# Mutating a minibinder against a Salmonella glycosyltransferase

The starting design is a 69-residue minibinder that lays two helices against a family 52 glycosyltransferase from Salmonella enterica. Every structure and effect described here comes from a computer prediction, not a measurement.

Target sequence: NGLPDTNNGFKKVLLGTVYTDALKNKEDESVFLEHLQRFIKEEAVDIYIPHPRYDSHQFNGVLNVKSEMIAEDIILEYLEQGMPLEIYGFNSTVQYNLNNISAIKNYKIISPFLKDSFNHGLGFDFNQVSV

Starting design: MAGGGASDVLSEEDLRAMIAIAMRLIRRLRRRLSRGDVSGRERERLEKRIAELEKMAARLEEKLARASA

Backbone model:
């Protein structure tokens, strides 16, 4: 009873990347992270899982995961608890590995700041969101 | 067949996919333990992760068995 959708609704998960590798221009790092911070607030992202090679940045208003577990471990635990997920990522291998799970809705982040290989990457036809 | 249980978020196909992912992660971690210069603290961390993934895989296998029966 109570409010299950409020307490156990979708979890919105943002998977980080190595932004200096993903950006057309490394000098746009701070500006892009500000855009991503706005995205987190506007989409009400619940959880940020940083990339292991870019794990020092923290966003406001979101649970910044500091775990020795990798993204798949964390996501598997949420799914086992019966929580459907919306996963936003930079066309990451994690998203591809999880693409066949119907409890997950995958979104690819696109942006004029990102290299073409990140905007158009290989793989499944994910829904797109602009940052 | 309709599931009668708690969460109906996970289909049989989802359970199989999750098990496959867990087993792949376990294999990767075991390979690292067998070949790397893994310190005592890091070894304990990795062994704990493997144990937790094994427990999860076992729970998922049980759910799959019931759903398939």
């Amino acid at each position: 009873n109570g409010l299950p959708d409020t307490n156990n609704g979708f979890k919105k998960v943002l998977l980080g990347t190595v932004y200096t590798d993903a950006l057309k221009n490394k000098e746009d790092e701070s500006v892009f992270l500000e855009h991503l911070q706005r995205f987190i607030k506007e989409e009400a992202v619940d959880i940020y899982i940083p990339h292991p090679r870019y794990d020092s940045h923290q966003f406001n208003g979101v649970l910044n995961v500091k775990s020795e577990m990798i993204a798949e471990d964390i996501i598997l635990e949420y799914l086992e608890q019966g929580m459907p997920l919306e996963i936003y990522g930079f066309n990451s291998t994690v998203q591809y590995n999880l693409n066949n799970i119907s409890a997950i809705k995958n979104y690819k982040i696109i942006s004029p700041f990102l290299k073409d290989s990140f905007n158009h990457g290989l793989g499944f036809d994910f829904n797109q969101v602009s940052v | 067949m309709a599931g009668g249980g708690a969460s109906d978020v996970l289909s049989e196909e989802d359970l199989r996919a999750m098990i496959a992912i867990a087993m792949r992660l376990i294999r990767r971690l075991r390979r690292r333990l067998s070949r790397g210069d893994v310190s005592g603290r890091e070894r304990e961390r990795l062994e704990k992760r493997i144990a937790e993934l094994e427990k999860m895989a076992a729970r998922l296998e049980e759910k799959l068995a019931r759903a398939s029966a």

On the binder's first helix, D14 hydrogen-bonds to target S102, while M18, I21 and L25 cover a largely hydrophobic surface that includes target I70, L76 and L79. Just before this helix, binder V9 and L10 touch target P84 and L79. On the second helix, M56 rests against target L76 and E77, and R45, R49 and R59 form salt bridges with target E68, D73 and E80, respectively.

## D14W

Binder D14, on the first helix, sits against target I101 and S102 and hydrogen-bonds to the serine's backbone and side chain. Would tryptophan here be a gain or a loss for predicted binding?

Result: A large loss. The variant has no reliably predicted position on the target. Tryptophan cannot accept hydrogen bonds as aspartate does, and it is probably too bulky to fit against this target loop.

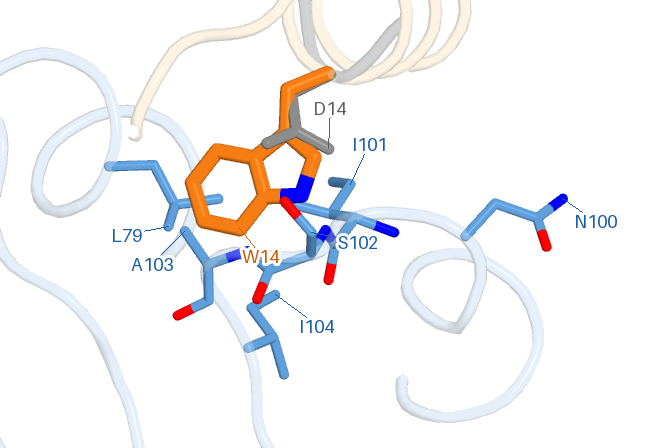
D14W laid onto the parent's pose near target L79 and N100 to I104, with the old side chain gray, the new one orange and target residues blue. The close-ups each come from a single predicted structure, whose polar contacts are dashed; the text goes by what most predictions agree on, which may be fewer bonds.

## A58G

Binder A58, on the second helix, makes no lasting contact with the target. Is the A58G variant predicted to bind more tightly or more loosely than the parent sequence?

Result: Neither; it is expected to bind about as well and is not kept. Glycine makes no contact either, and binder L25 slips off target I70. The helix seems to tolerate the added flexibility.

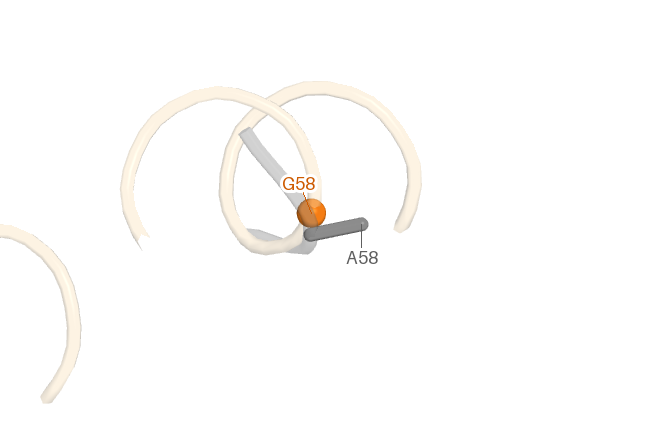
A58G, with no target residue near enough to draw.

## A22L

Binder A22, on the first helix, only grazes target L76. What is the predicted effect of A22L on binding?

Result: Neutral. Leucine settles against target L76, but binder L25 loses its contact with target I70, so one hydrophobic contact may simply replace another. Alanine stays.

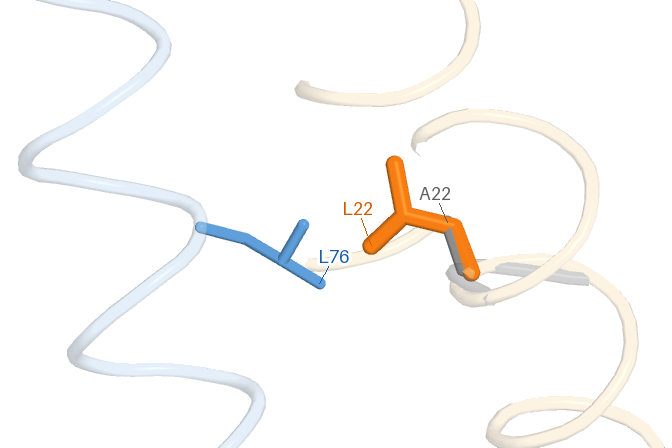
A22L beside target L76.

## A22F

The same alanine, at the edge of target L76, now becomes phenylalanine. Does the prediction show a gain or a loss for binding?

Result: A large loss. The binder can no longer be placed on the target with confidence. Since alanine and leucine both fit, the likely trouble is a rigid ring too large for the space.

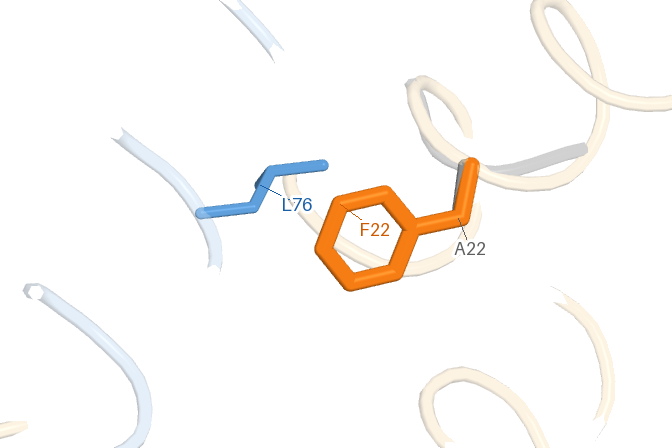
A22F laid onto the parent's pose beside target L76.

## L25F

Binder L25, on the first helix, leans on target I70. With phenylalanine there, is binding expected to be tighter or looser?

Result: Tighter, in the prediction, and L25F enters the parent sequence. The ring lies against target E72, L76 and N97. Binder I21 gains contacts with target L98 and I101, and binder D14 adds a hydrogen bond to the backbone of target A103, although binder R45 loses its salt bridge to target E68. The broader side chain appears to seat the first helix better along its length.

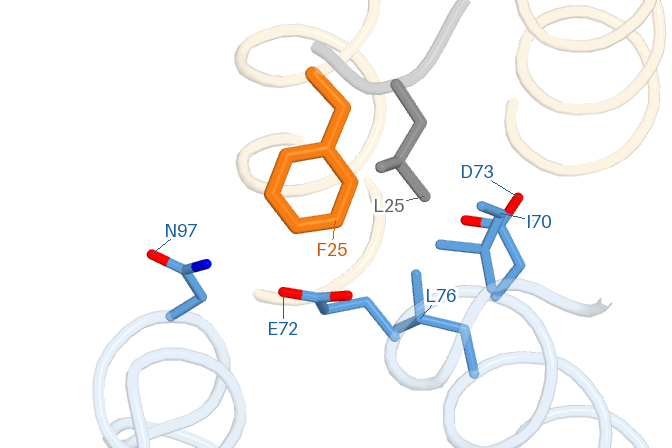
L25F among target I70, E72, D73, L76 and N97.

## G5R

Binder G5 lies in the opening loop and has no steady partner on the target. What does G5R do to predicted binding?

Result: Neutral. Arginine finds no partner either, probably because this part of the loop stays outside the interface. Glycine is retained.

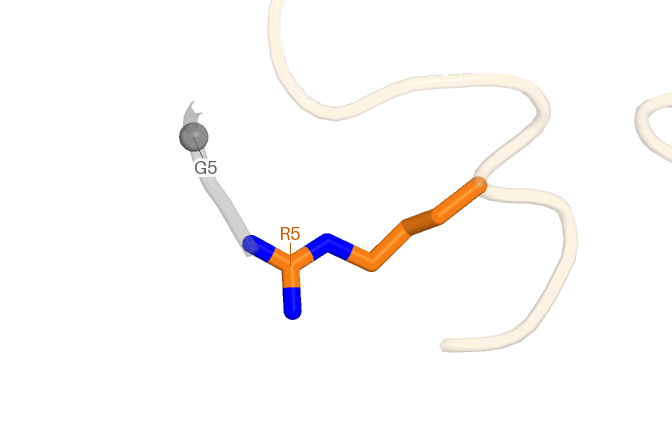
G5R, with the parent laid onto the variant's pose and no target residue within drawing range.

## E52R

Binder E52, on the second helix, has no consistent contact with the target. Would reversing its charge with E52R be a predicted gain or loss?

Result: A gain, and the parent sequence now carries L25F+E52R. The arginine reaches target M69. Binder M18 picks up target E80, while binder V9 and L10 let go of target G82 and L79. With target D73 and E77 nearby, a long, positive side chain plausibly suits this spot better than a negative one, even without a steady salt bridge.

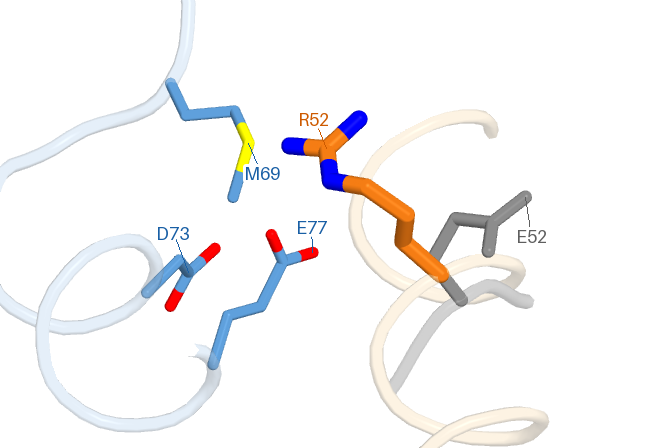
E52R near target M69, D73 and E77.

## R49V

Binder R49, on the second helix, rests on target I70 and forms a salt bridge with target D73. Does R49V make the modelled binding tighter or looser?

Result: Much looser, as modelled. Valine still touches target I70 but cannot pair with D73, and the binder shifts. New contacts appear, including a salt bridge from binder R52 to target E77. However, binder D14 and R24 lose hydrogen bonds to the backbone of target A103 and N97, and binder F25 leaves target L76. The original salt bridge may help hold both helices in place.

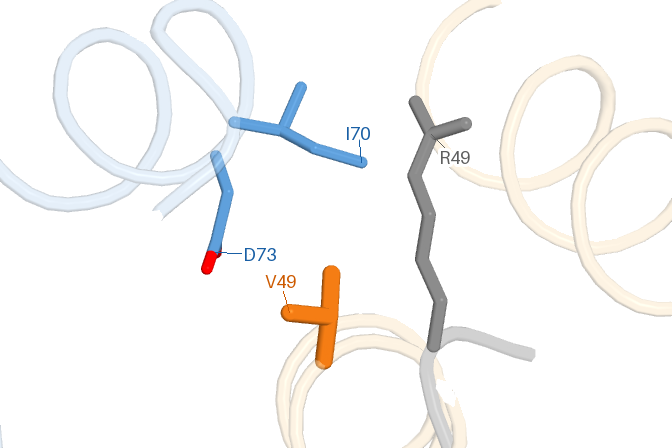
R49V beside target I70 and D73.

## R31A

Binder R31, late in the first helix, does not steadily touch the target. How does R31A affect computed binding?

Result: Neutral. Alanine also stays clear of the target, which suggests that this arginine adds little to the interface. The mutation is not carried forward.

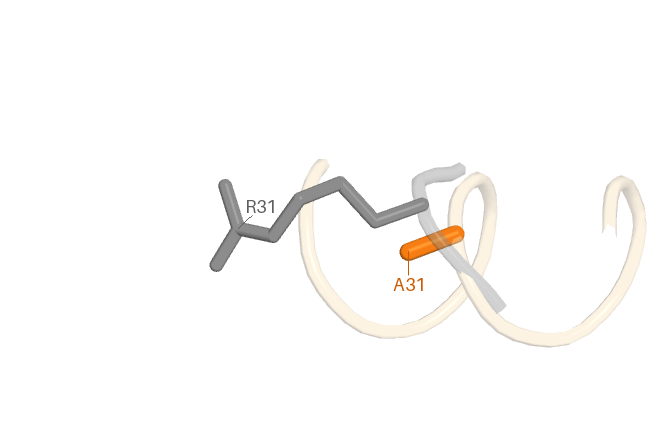
R31A, with no target residue close enough to show.

## R52V

Binder R52 lies against target M69. Is exchanging it for valine a gain or a loss for expected binding?

Result: A large loss. Valine gives up target M69 and only brushes E77. Arginine outperforms both glutamate and valine here, so its reach and positive charge probably matter beyond the mere removal of an acid. Valine is also less favorable in a helix.

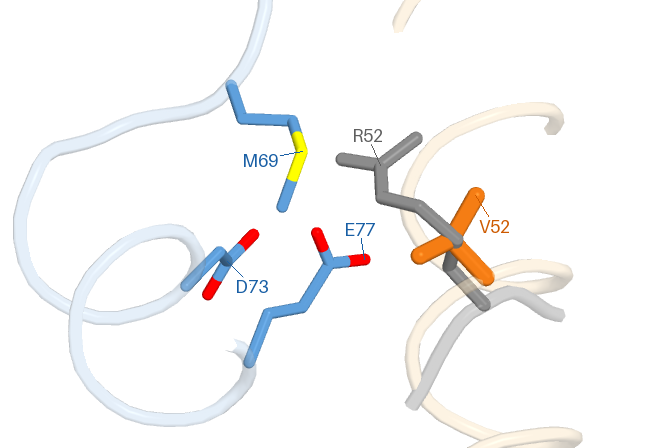
R52V near target M69, D73 and E77.

## L53E

Binder L53, on the second helix, makes only glancing contact with target D73. Is the L53E variant predicted to hold the target more tightly or more loosely than the parent sequence?

Result: Far more loosely, by the prediction. Glutamate brings a negative charge close to target D73, and binder R49 loses both its salt bridge to that residue and its contact with target I70. Binder F25 also trades target L76 for I70. Repulsion between the two acids is the likely cause.

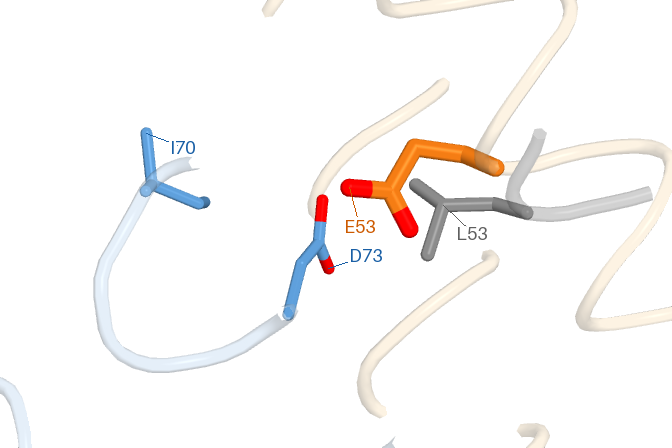
L53E beside target I70 and D73.

## D37K

Binder D37 sits in the loop between the helices, with no regular target contact. What verdict describes the predicted effect of D37K?

Result: Neutral. Lysine makes no steady contact, and aspartate stays. Added positive charge seems to help only where it can approach the target's acidic residues.

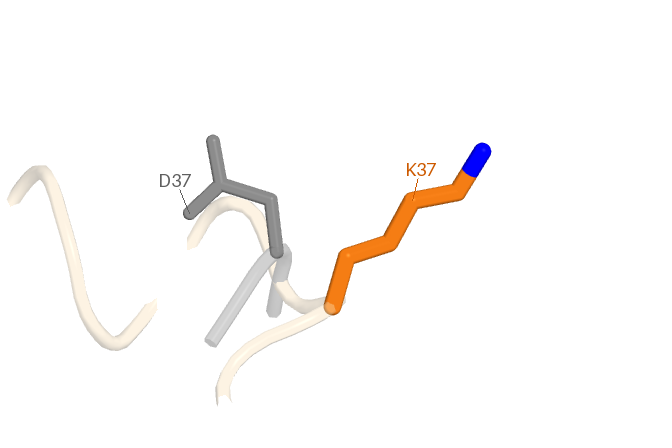
D37K, with no target residue near enough to appear.

## R49N

This variant puts asparagine in place of binder R49, the partner of target I70 and D73. Would that be a gain or a loss for modelled binding?

Result: A large loss. Asparagine only skims target E68, M69, I70 and D73. As with valine, binder D14 and R24 lose their hydrogen bonds to target A103 and N97. Neither a small hydrophobic residue nor a small polar one replaces arginine, which points to a need for length and charge.

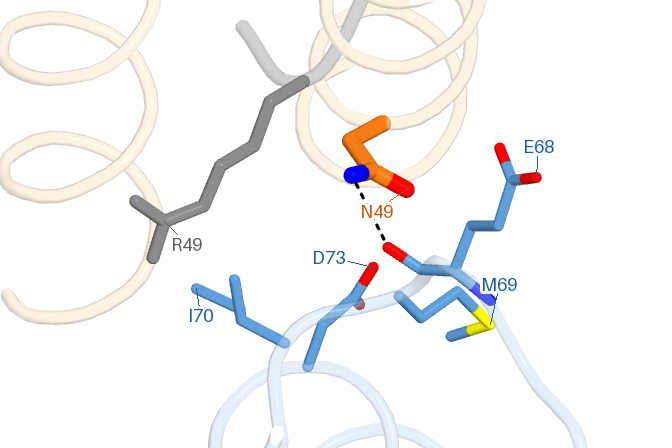
R49N among target E68, M69, I70 and D73.

## L53P

Binder L53, just within reach of target D73, now becomes proline. Should binding be tighter or looser in the prediction?

Result: Looser, as computed. Proline presses against target D73, but the binder shifts. Despite some new contacts, it loses the hydrogen bonds to target A103 and N97, and binder M18 leaves target E80. Proline lacks a backbone hydrogen-bond donor and probably distorts the second helix.

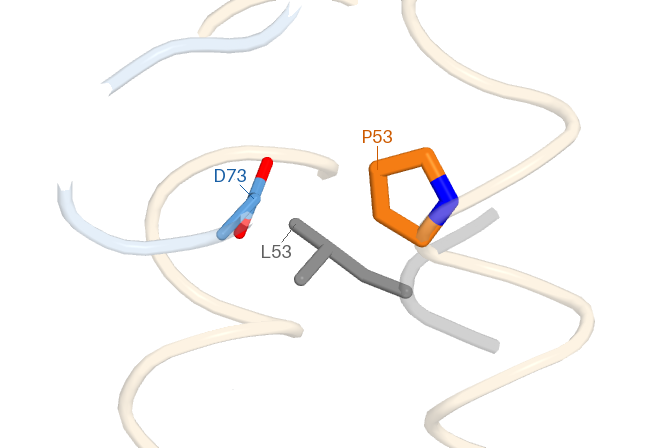
L53P beside target D73.

## G5R in the L25F+E52R background

Binder G5 still has no steady target contact now that the parent sequence includes E52R. What is the predicted effect of G5R here?

Result: Neutral. Arginine again finds no lasting partner. Binder F25 gains a contact with target L98 and binder R59 lies less closely against target E80, with no evident net effect. The mutation is not kept.

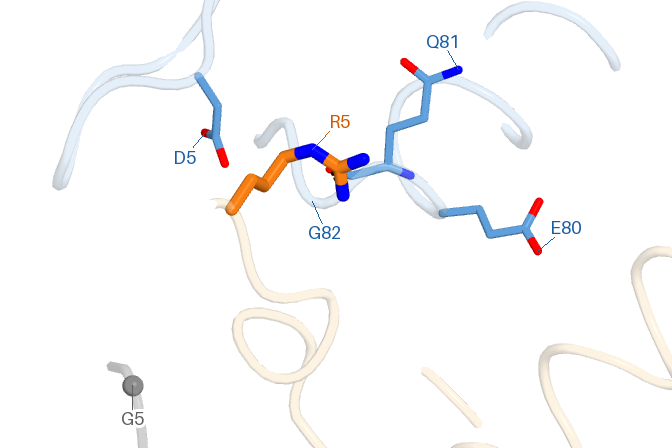
G5R, with the parent laid onto the variant's pose, near target D5, E80, Q81 and G82.

## F25L

Binder F25 rests against target E72 and L76. Would returning it to leucine be a gain or a loss for predicted binding?

Result: A loss, so phenylalanine stays. Leucine makes only faint contact with target E72, D73 and L76. Binder R24 loses its hydrogen bond to target N97, and a new salt bridge from binder R52 to target E77 does not compensate. This supports the idea that the ring fills space that leucine cannot.

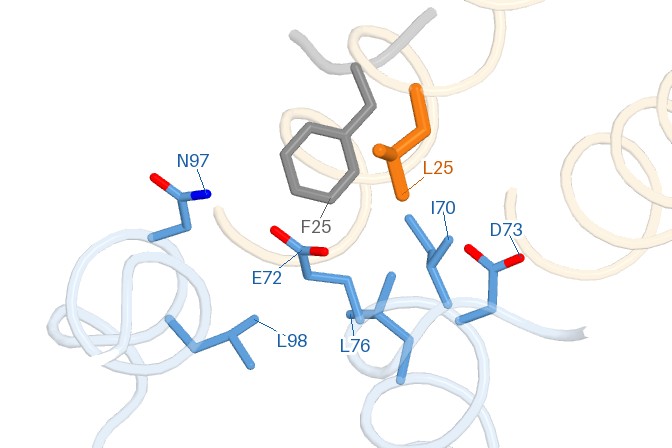
F25L among target I70, E72, D73, L76, N97 and L98.

## The design and its target

The best design is L25F+E52R, which has a confidently modelled interface and is predicted to bind far better than the starting design.

Final sequence: MAGGGASDVLSEEDLRAMIAIAMRFIRRLRRRLSRGDVSGRERERLEKRIARLEKMAARLEEKLARASA

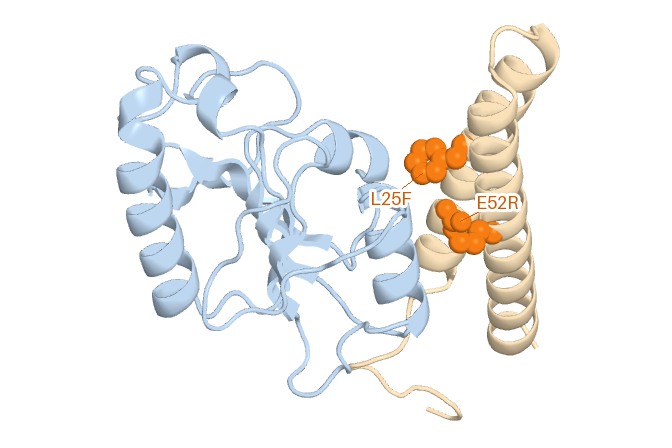
The whole final complex, with the target pale blue, the binder pale orange and the side chains of L25F+E52R as orange spheres.

On the binder's first helix, the predictions favor a polar anchor followed by a hydrophobic strip. D14 hydrogen-bonds to target S102 and A103, M18 and I21 cover target L76, L79, L98 and I101, and an aromatic ring at position 25 lies over target E72 and L76. Binder R24 adds a hydrogen bond to the backbone of target N97.

On the second helix, they favor long, positive side chains facing the target's acidic stretch: R49 pairs with target D73, and R52 reaches target M69. Binder M56 covers target L76 and E77, while binder R59, L60 and K63 gather around target E80. These last four, like binder M18, I21 and R24, are never mutated here, so their roles rest on modelled contacts alone.

The predictions disfavor tryptophan at binder position 14, phenylalanine at 22, short uncharged side chains at 49 or 52, glutamate at 52 or 53, and proline at 53. The mutations tried away from the interface, at positions 5, 31, 37 and 58, leave predicted binding about the same.